# Fitting a nanobody to a helical face of a DUF3572 protein

The site on this DUF3572 family protein from Rhodobacterales poses a mixed chemical problem. Its helices expose nonpolar side chains beside serines, an aspartate and an arginine, so a binder must cover the greasy surface without stranding polar groups away from water. All structures and binding effects described here come from computation, and none has been measured.

Target sequence: MKKEIAQEKAIAALVWLSSDDALTGQFLGASGLSVEDMRAAIAKGDHGFLSAVVEFISQDDAWVVEAAGAIGLTPDEFVTLRQVMLGRSATHWT

Starting nanobody: EVQLVESGGGLVQPGGSLRLSCAASGFTSSNAIIAWFRQAPGKEREGVSGIALLVDLTYYADSVKGRFTISSDNAKNTVYLQMNSLRPEDTAVYYCARISPSLFLNILRAQLDYWGKGTLVTVSS

This is the structural model for those sequences.
Amino acid sequence: MKKEIAQEKAIAALVWLSSDDALTGQFLGASGLSVEDMRAAIAKGDHGFLSAVVEFISQDDAWVVEAAGAIGLTPDEFVTLRQVMLGRSATHWT
Amino acid sequence: EVQLVESGGGLVQPGGSLRLSCAASGFTSSNAIIAWFRQAPGKEREGVSGIALLVDLTYYADSVKGRFTISSDNAKNTVYLQMNSLRPEDTAVYYCARISPSLFLNILRAQLDYWGKGTLVTVSS
Repeated sequence: MKKEIAQEKAIAALVWLSSDDALTGQFLGASGLSVEDMRAAIAKGDHGFLSAVVEFISQDDAWVVEAAGAIGLTPDEFVTLRQVMLGRSATHWT
Repeated sequence: EVQLVESGGGLVQPGGSLRLSCAASGFTSSNAIIAWFRQAPGKEREGVSGIALLVDLTYYADSVKGRFTISSDNAKNTVYLQMNSLRPEDTAVYYCARISPSLFLNILRAQLDYWGKGTLVTVSS
């Protein structure tokens, strides 16, 4: 999965998550971000928080299945998406 | 019951501008996704632009990128489509609708939750 496609799919995952109030609230609580933080980042073209979105969804297999279906991925492709989004950070030392 | 009402259509010359409005008659949730669609005579409805209201994330069809701008005024429960540099091929009835996340990403699979009567845009010399 190319980096550009991964970013497109991560944006899609954010849209899926944002459509559910309870799930959005859980993400904001876990990440420490506010809606205003995300709006400001998007307005600047700063999509760095998207890795946190994908990581959050990845904590629950049922969320992975549902999110992947909504964004046109298989669950295995969603795992690949997570790996690509993490690869920038993970290549630092391990 | 929530109804979406389109307005702002009309006759305009090529190169002109129009601003369409999509006003909700009831409360929309802050996490709603609103999209504009258009249907030219004898053609299938196609997606034009969308906005995920929670984070103001926007989408544009390639045919309108750089010419159309979608925006929202949450205080008025209204979504706007600013259409600039209009062309004859933009002639259509324009509809706004609340859509699902999967539809936001795959516009050709349109499944509407709710939709209005539409507003006619005619681009002609």

Numbering is sequential along each chain and follows no antibody scheme. In the starting model, the binder's CDR1 loop hydrogen-bonds around target Ser19, CDR2 lies against target Val35, Met38, Arg39 and Ile42, and CDR3 spans target Ala12, Val15, Trp16, Ala70 and Ile71.

Each variant is made from the reference, the best design so far, and compared with it. An edit is carried forward only when its variant becomes the reference.

## 1. L105Y

L105Y in CDR3 leaves predicted binding essentially unchanged. The leucine touches target Ala12 and Ile71, while tyrosine keeps only Ala12. The position appears to tolerate a ring without profiting from it, and Leu105 stays.

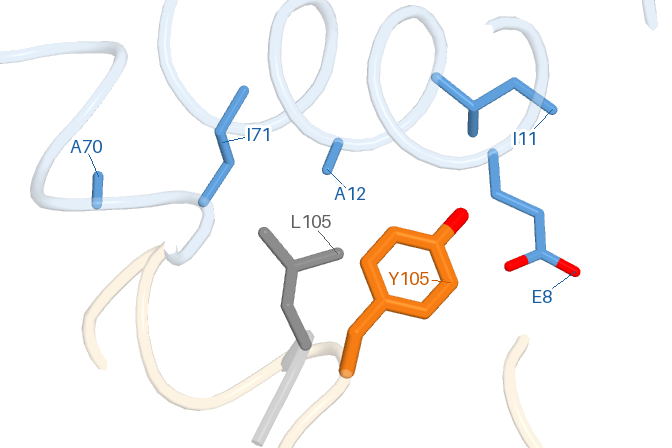
L105Y near target Ala12 and Ile71, with the old side chain gray, the new one orange and target residues blue. In every panel, a dashed line is a polar contact in that particular model; the text goes by what most predictions agree on, which may be fewer bonds.

## 2. L54I

The CDR2 variant L54I scores below the reference. Leu54 rests against target Ser18 and Val35, and its backbone hydrogen-bonds to target Arg39. The variant cannot be placed reliably. Since isoleucine is the same size but branches nearer the backbone, shape probably matters here.

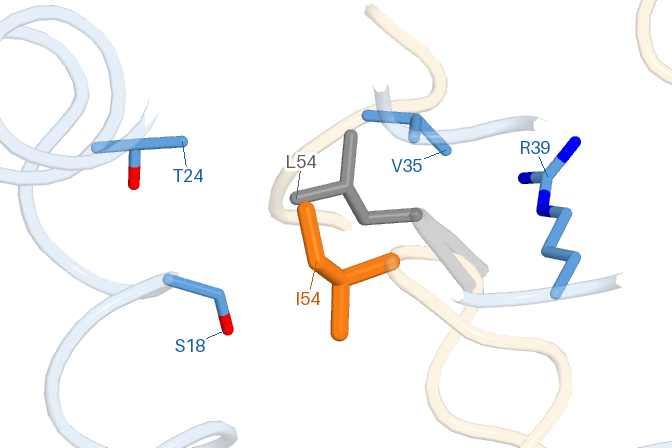
L54I beside target Ser18, Thr24, Val35 and Arg39.

## 3. N31L

N31L in CDR1 is expected to hurt. Asn31 lies against target Ser19 and hydrogen-bonds to target Asp21 and the backbone of Ser18 and Ser19. Leucine has similar bulk but no side-chain amide for such bonds, which may explain why no dependable pose emerges.

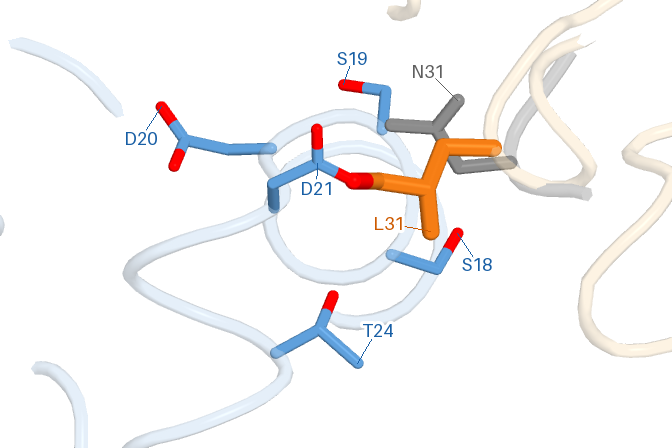
N31L with target Ser18, Ser19 and Asp21.

## 4. P101I

Predicted binding is reduced by P101I in CDR3. The proline ring nestles against target Val15, Trp16 and Ser19, whereas the variant's placement is uncertain. Isoleucine adds bulk and removes proline's restraint on the backbone, and either could spoil the fit.

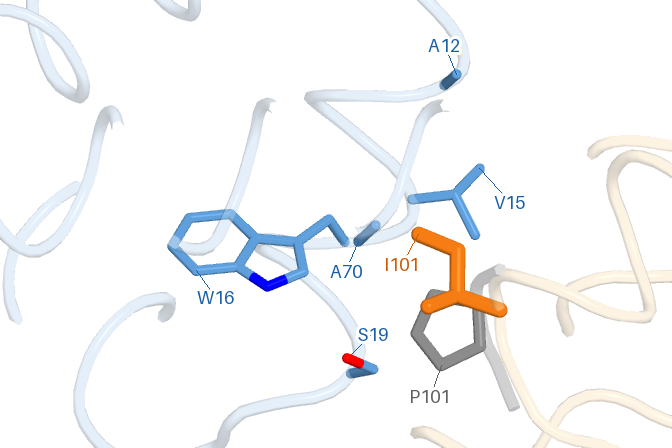
P101I near target Val15, Trp16 and Ser19.

## 5. L53E

L53E in CDR2 comes out behind in the prediction. Leu53 hydrogen-bonds to target Arg39 through its backbone. Glutamate might seem a natural partner for arginine, but the model offers no trustworthy pose to support a salt bridge. The contacts leave this loss unexplained.

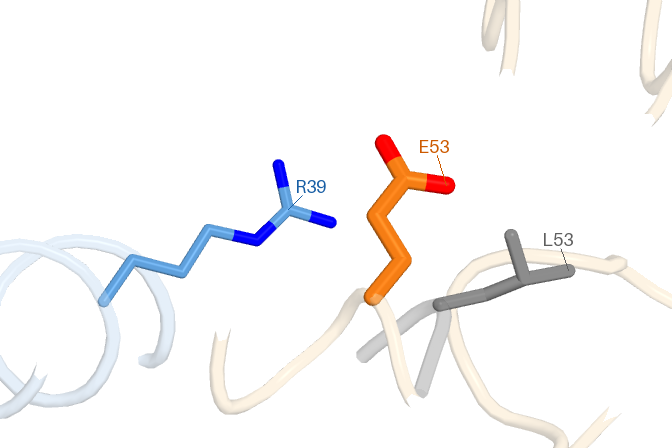
L53E alongside target Arg39.

## 6. V55A

V55A in CDR2 is predicted to impair binding. Val55 meets the nonpolar side chains of target Met38 and Ile42. The variant has no settled pose, plausibly because alanine is too short to cover that patch.

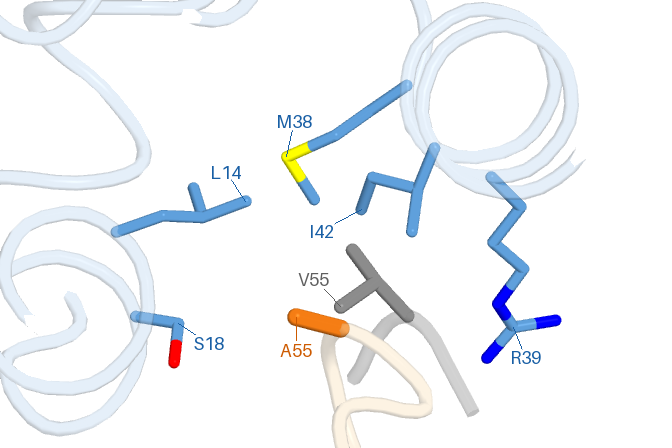
V55A facing target Met38 and Ile42.

## 7. T28I

With T28I in CDR1, the variant scores about level with the reference and is not kept. Neither side chain makes lasting contact with the target. Binder Asn31 loses its hydrogen bond to the backbone of target Ser18, apparently at little cost.

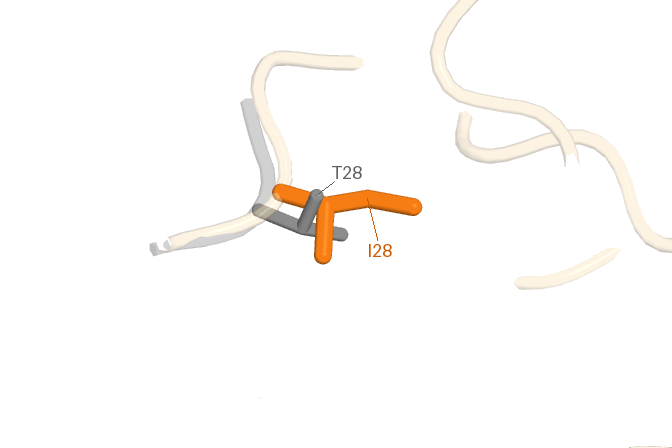
T28I, with no target residue close enough to draw.

## 8. L54W

L54W is expected to hurt binding. The leucine's contacts with target Ser18, Val35 and Arg39 give way to an uncertain pose. Tryptophan may be too large, and together with L54I it suggests that hydrophobicity alone cannot replace leucine's shape.

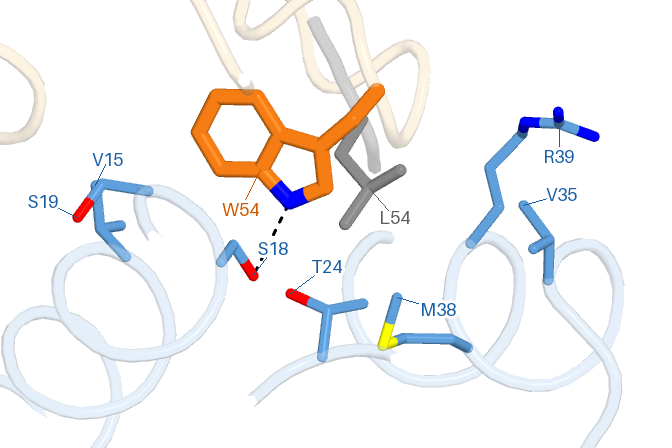
L54W among target Ser18, Val35, Met38 and Arg39.

## 9. V55P

V55P scores below the reference. No reliable arrangement replaces the valine's packing against target Met38 and Ile42. Proline curls back onto its own backbone, so it may cover the patch poorly, like alanine, and could also distort CDR2.

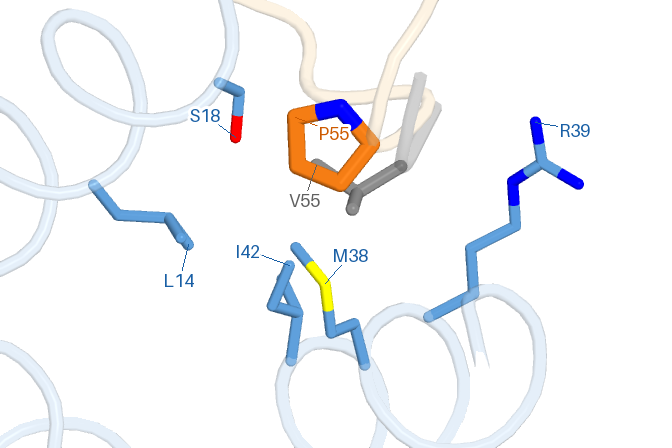
V55P near target Leu14, Met38 and Ile42.

## 10. V55E

V55E reduces predicted binding. It puts a charge where valine meets target Met38 and Ile42, and the resulting pose is doubtful. Stripping water from a carboxylate is costly, and all the edits at this position are consistent with a need for valine's nonpolar bulk.

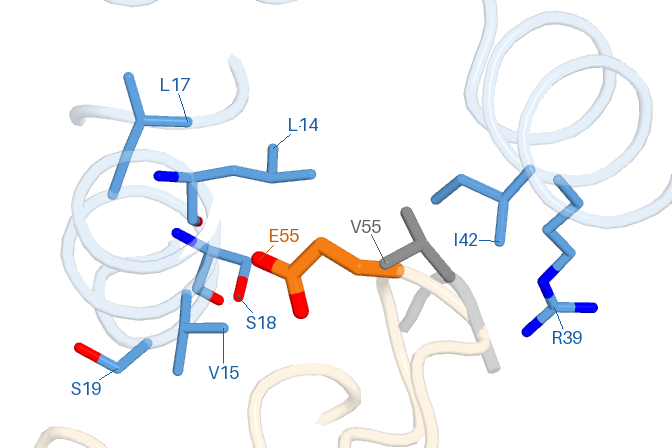
V55E laid onto the earlier design's pose, near target Leu14, Ser18, Arg39 and Ile42.

## 11. S102L

The CDR3 edit S102L comes out behind in the prediction. Ser102 sits against target Ala70, while the leucine variant finds no convincing placement. Although alanine is a nonpolar neighbour, there may be room beside it only for a small side chain.

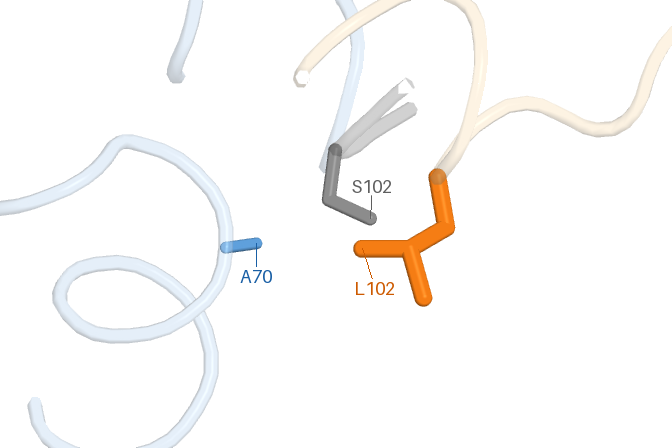
S102L next to target Ala70.

## 12. F104W

Predicted binding is improved by F104W in CDR3, and this variant becomes the reference. Phenylalanine touches target Val15, and tryptophan keeps that contact while also reaching Ala12. These residues lie about a helical turn apart, and the broader indole probably helps by covering both.

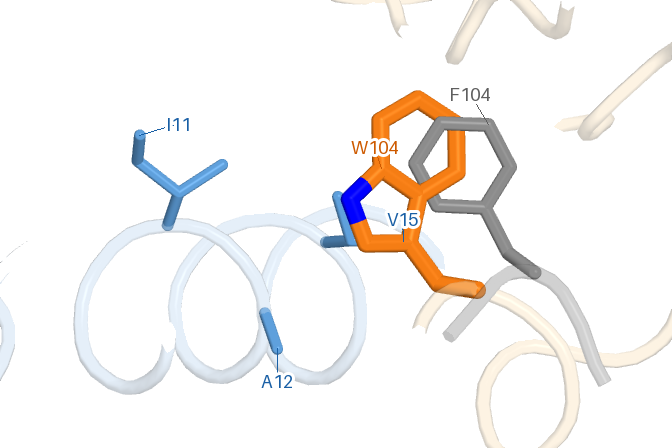
F104W against target Ile11, Ala12 and Val15.

## 13. P101F

P101F scores far below the new reference. Pro101 here contacts target Trp16 and Ser19, and the variant cannot be positioned with confidence. As with isoleucine, extra bulk or lost loop rigidity is a likely cause.

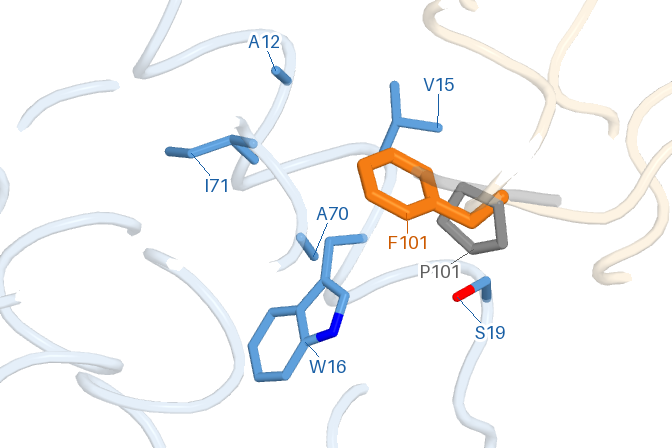
P101F with target Val15, Trp16, Ser19 and Ala70.

## 14. A52N

A52N in CDR2 is predicted to impair binding severely. The alanine methyl touches target Val15, but the asparagine variant lacks a credible pose. A larger, polar amide probably fits badly against a side chain that offers no hydrogen bonds.

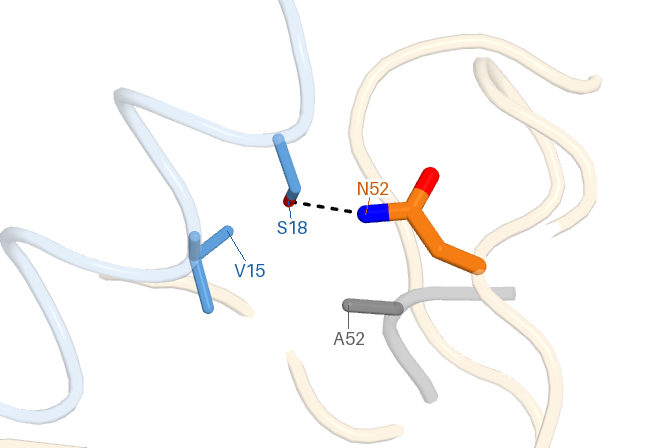
A52N beside target Val15 and Ser18.

## 15. I33L

I33L in CDR1 comes out behind in the prediction. Both isomers touch target Val15, but binder Trp104 loses its contact with target Ala12. The altered branching may disturb how neighbouring binder residues share this surface.

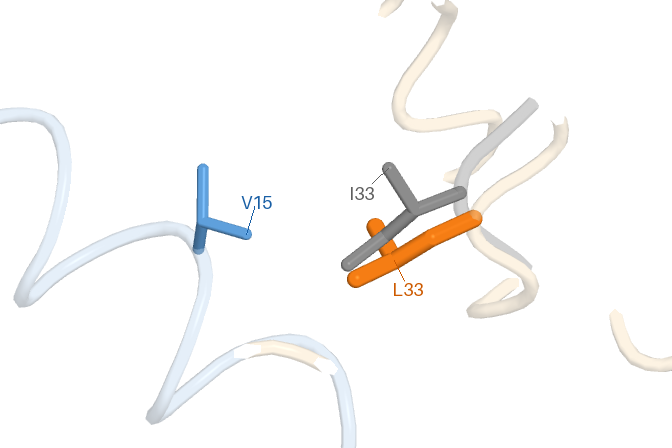
I33L at target Val15.

## 16. L108P

L108P in CDR3 is expected to help, and it joins Trp104 in the reference. Neither leucine nor proline steadily touches the target, yet binder Pro101 regains contact with target Val15. The benefit is presumably indirect, with proline holding the loop in a suitable shape.

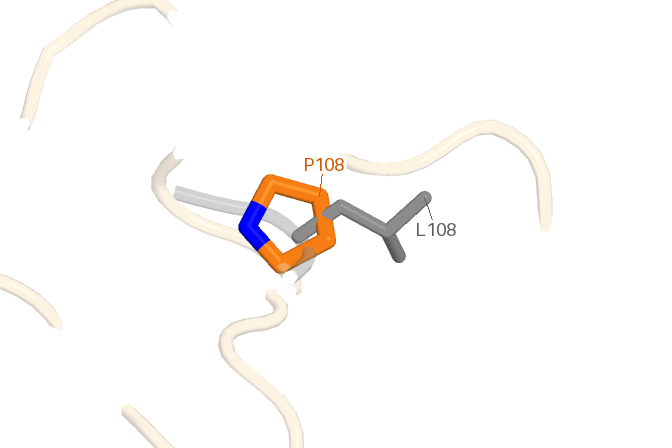
L108P, with no target residue near enough to show.

## 17. P101M

Predicted binding is sharply reduced by P101M. Methionine keeps the proline's contacts with target Val15 and Trp16 and trades Ser19 for Ala12. Elsewhere, binder Ser102 loses target Ala70, binder Trp104 loses target Ala12, and binder Val55 shifts from target Met38 to Leu14. The longer, flexible residue seems to fit at its neighbours' expense.

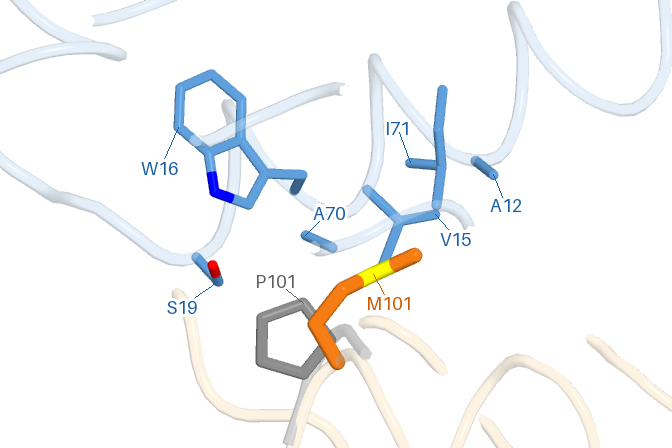
P101M among target Ala12, Val15, Trp16 and Ser19.

## 18. W104F

The reversal W104F scores far below the reference, so Trp104 stays. Phenylalanine retains target Val15 but gives up Ala12, and binder Leu105 loses target Glu8 and Lys9. Binder Asn31 recovers its hydrogen bond to the backbone of target Ser18, evidently without compensating. The larger ring may also help seat the adjacent leucine.

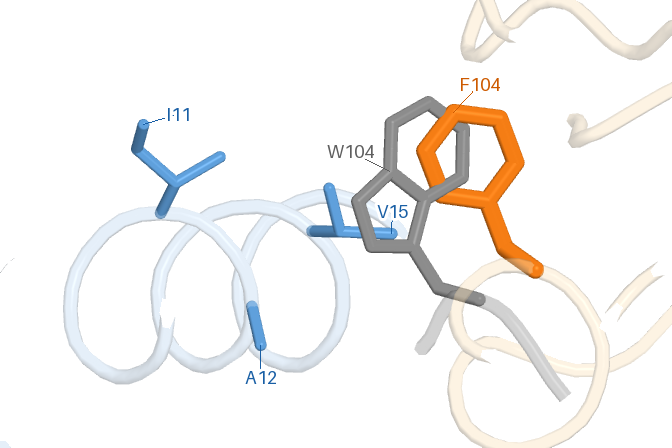
W104F beside target Ile11, Ala12 and Val15.

## 19. L57V

L57V in CDR2 comes out ahead in the prediction and is carried forward. Valine keeps the leucine's contact with target Ile42 and exchanges Ile11 for Val15. Binder Val55 gains target Leu14 and Ser18, and binder Asp56 meets target Arg39, although binder Pro101 loses target Val15. The shorter side chain may let CDR2 settle closer.

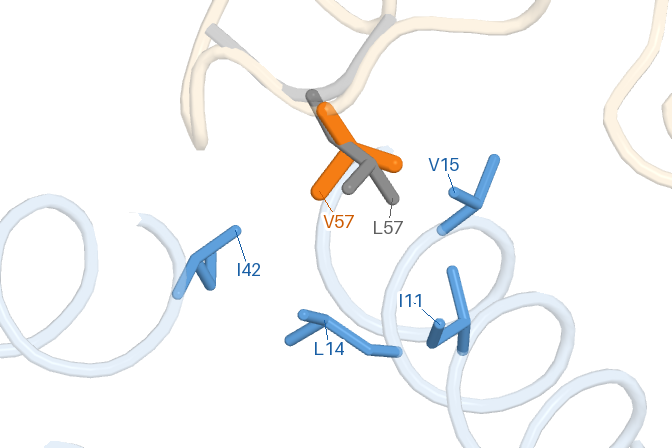
L57V near target Ile11, Leu14, Val15 and Ile42.

## What this target wants from a binder

The best design overall is F104W/L108P/L57V. It scores far above the start, and its interface is modelled with confidence.

Final nanobody: EVQLVESGGGLVQPGGSLRLSCAASGFTSSNAIIAWFRQAPGKEREGVSGIALLVDVTYYADSVKGRFTISSDNAKNTVYLQMNSLRPEDTAVYYCARISPSLWLNIPRAQLDYWGKGTLVTVSS

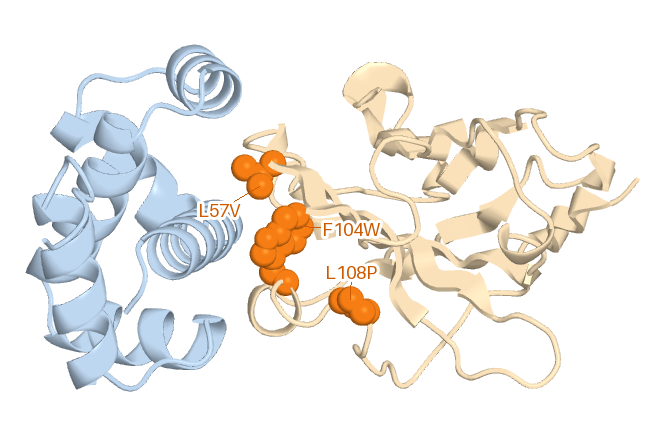
The final complex, with the target pale blue, the binder pale orange and side chains that differ from the start as orange spheres.

The predictions favor closely fitted nonpolar packing around target Val15, supplied by binder Ile33, Ala52, Val57 and Trp104. The preferred size depends on position: a broad indole at 104, a tiny side chain at 52, and valine over leucine at 57. Nearby, binder Leu54 and Val55 cover target Val35 and Met38, while the backbone at binder positions 53 and 54 hydrogen-bonds to target Arg39.

At the polar edge, the predictions favor binder Asn31, whose amide suits target Ser19 and Asp21. In CDR3 they favor compact Pro101, small Ser102 and a proline at 108 that probably shapes the loop. Binder positions 28 and 105 tolerate the replacements tried.

They argue against extra bulk at binder positions 52, 54, 101 and 102, glutamate at 53 or 55, alanine or proline at 55, and leucine at 31. Even exchanging leucine and isoleucine at 33 or 54 reduces predicted binding, so shape appears to matter along with hydrophobicity.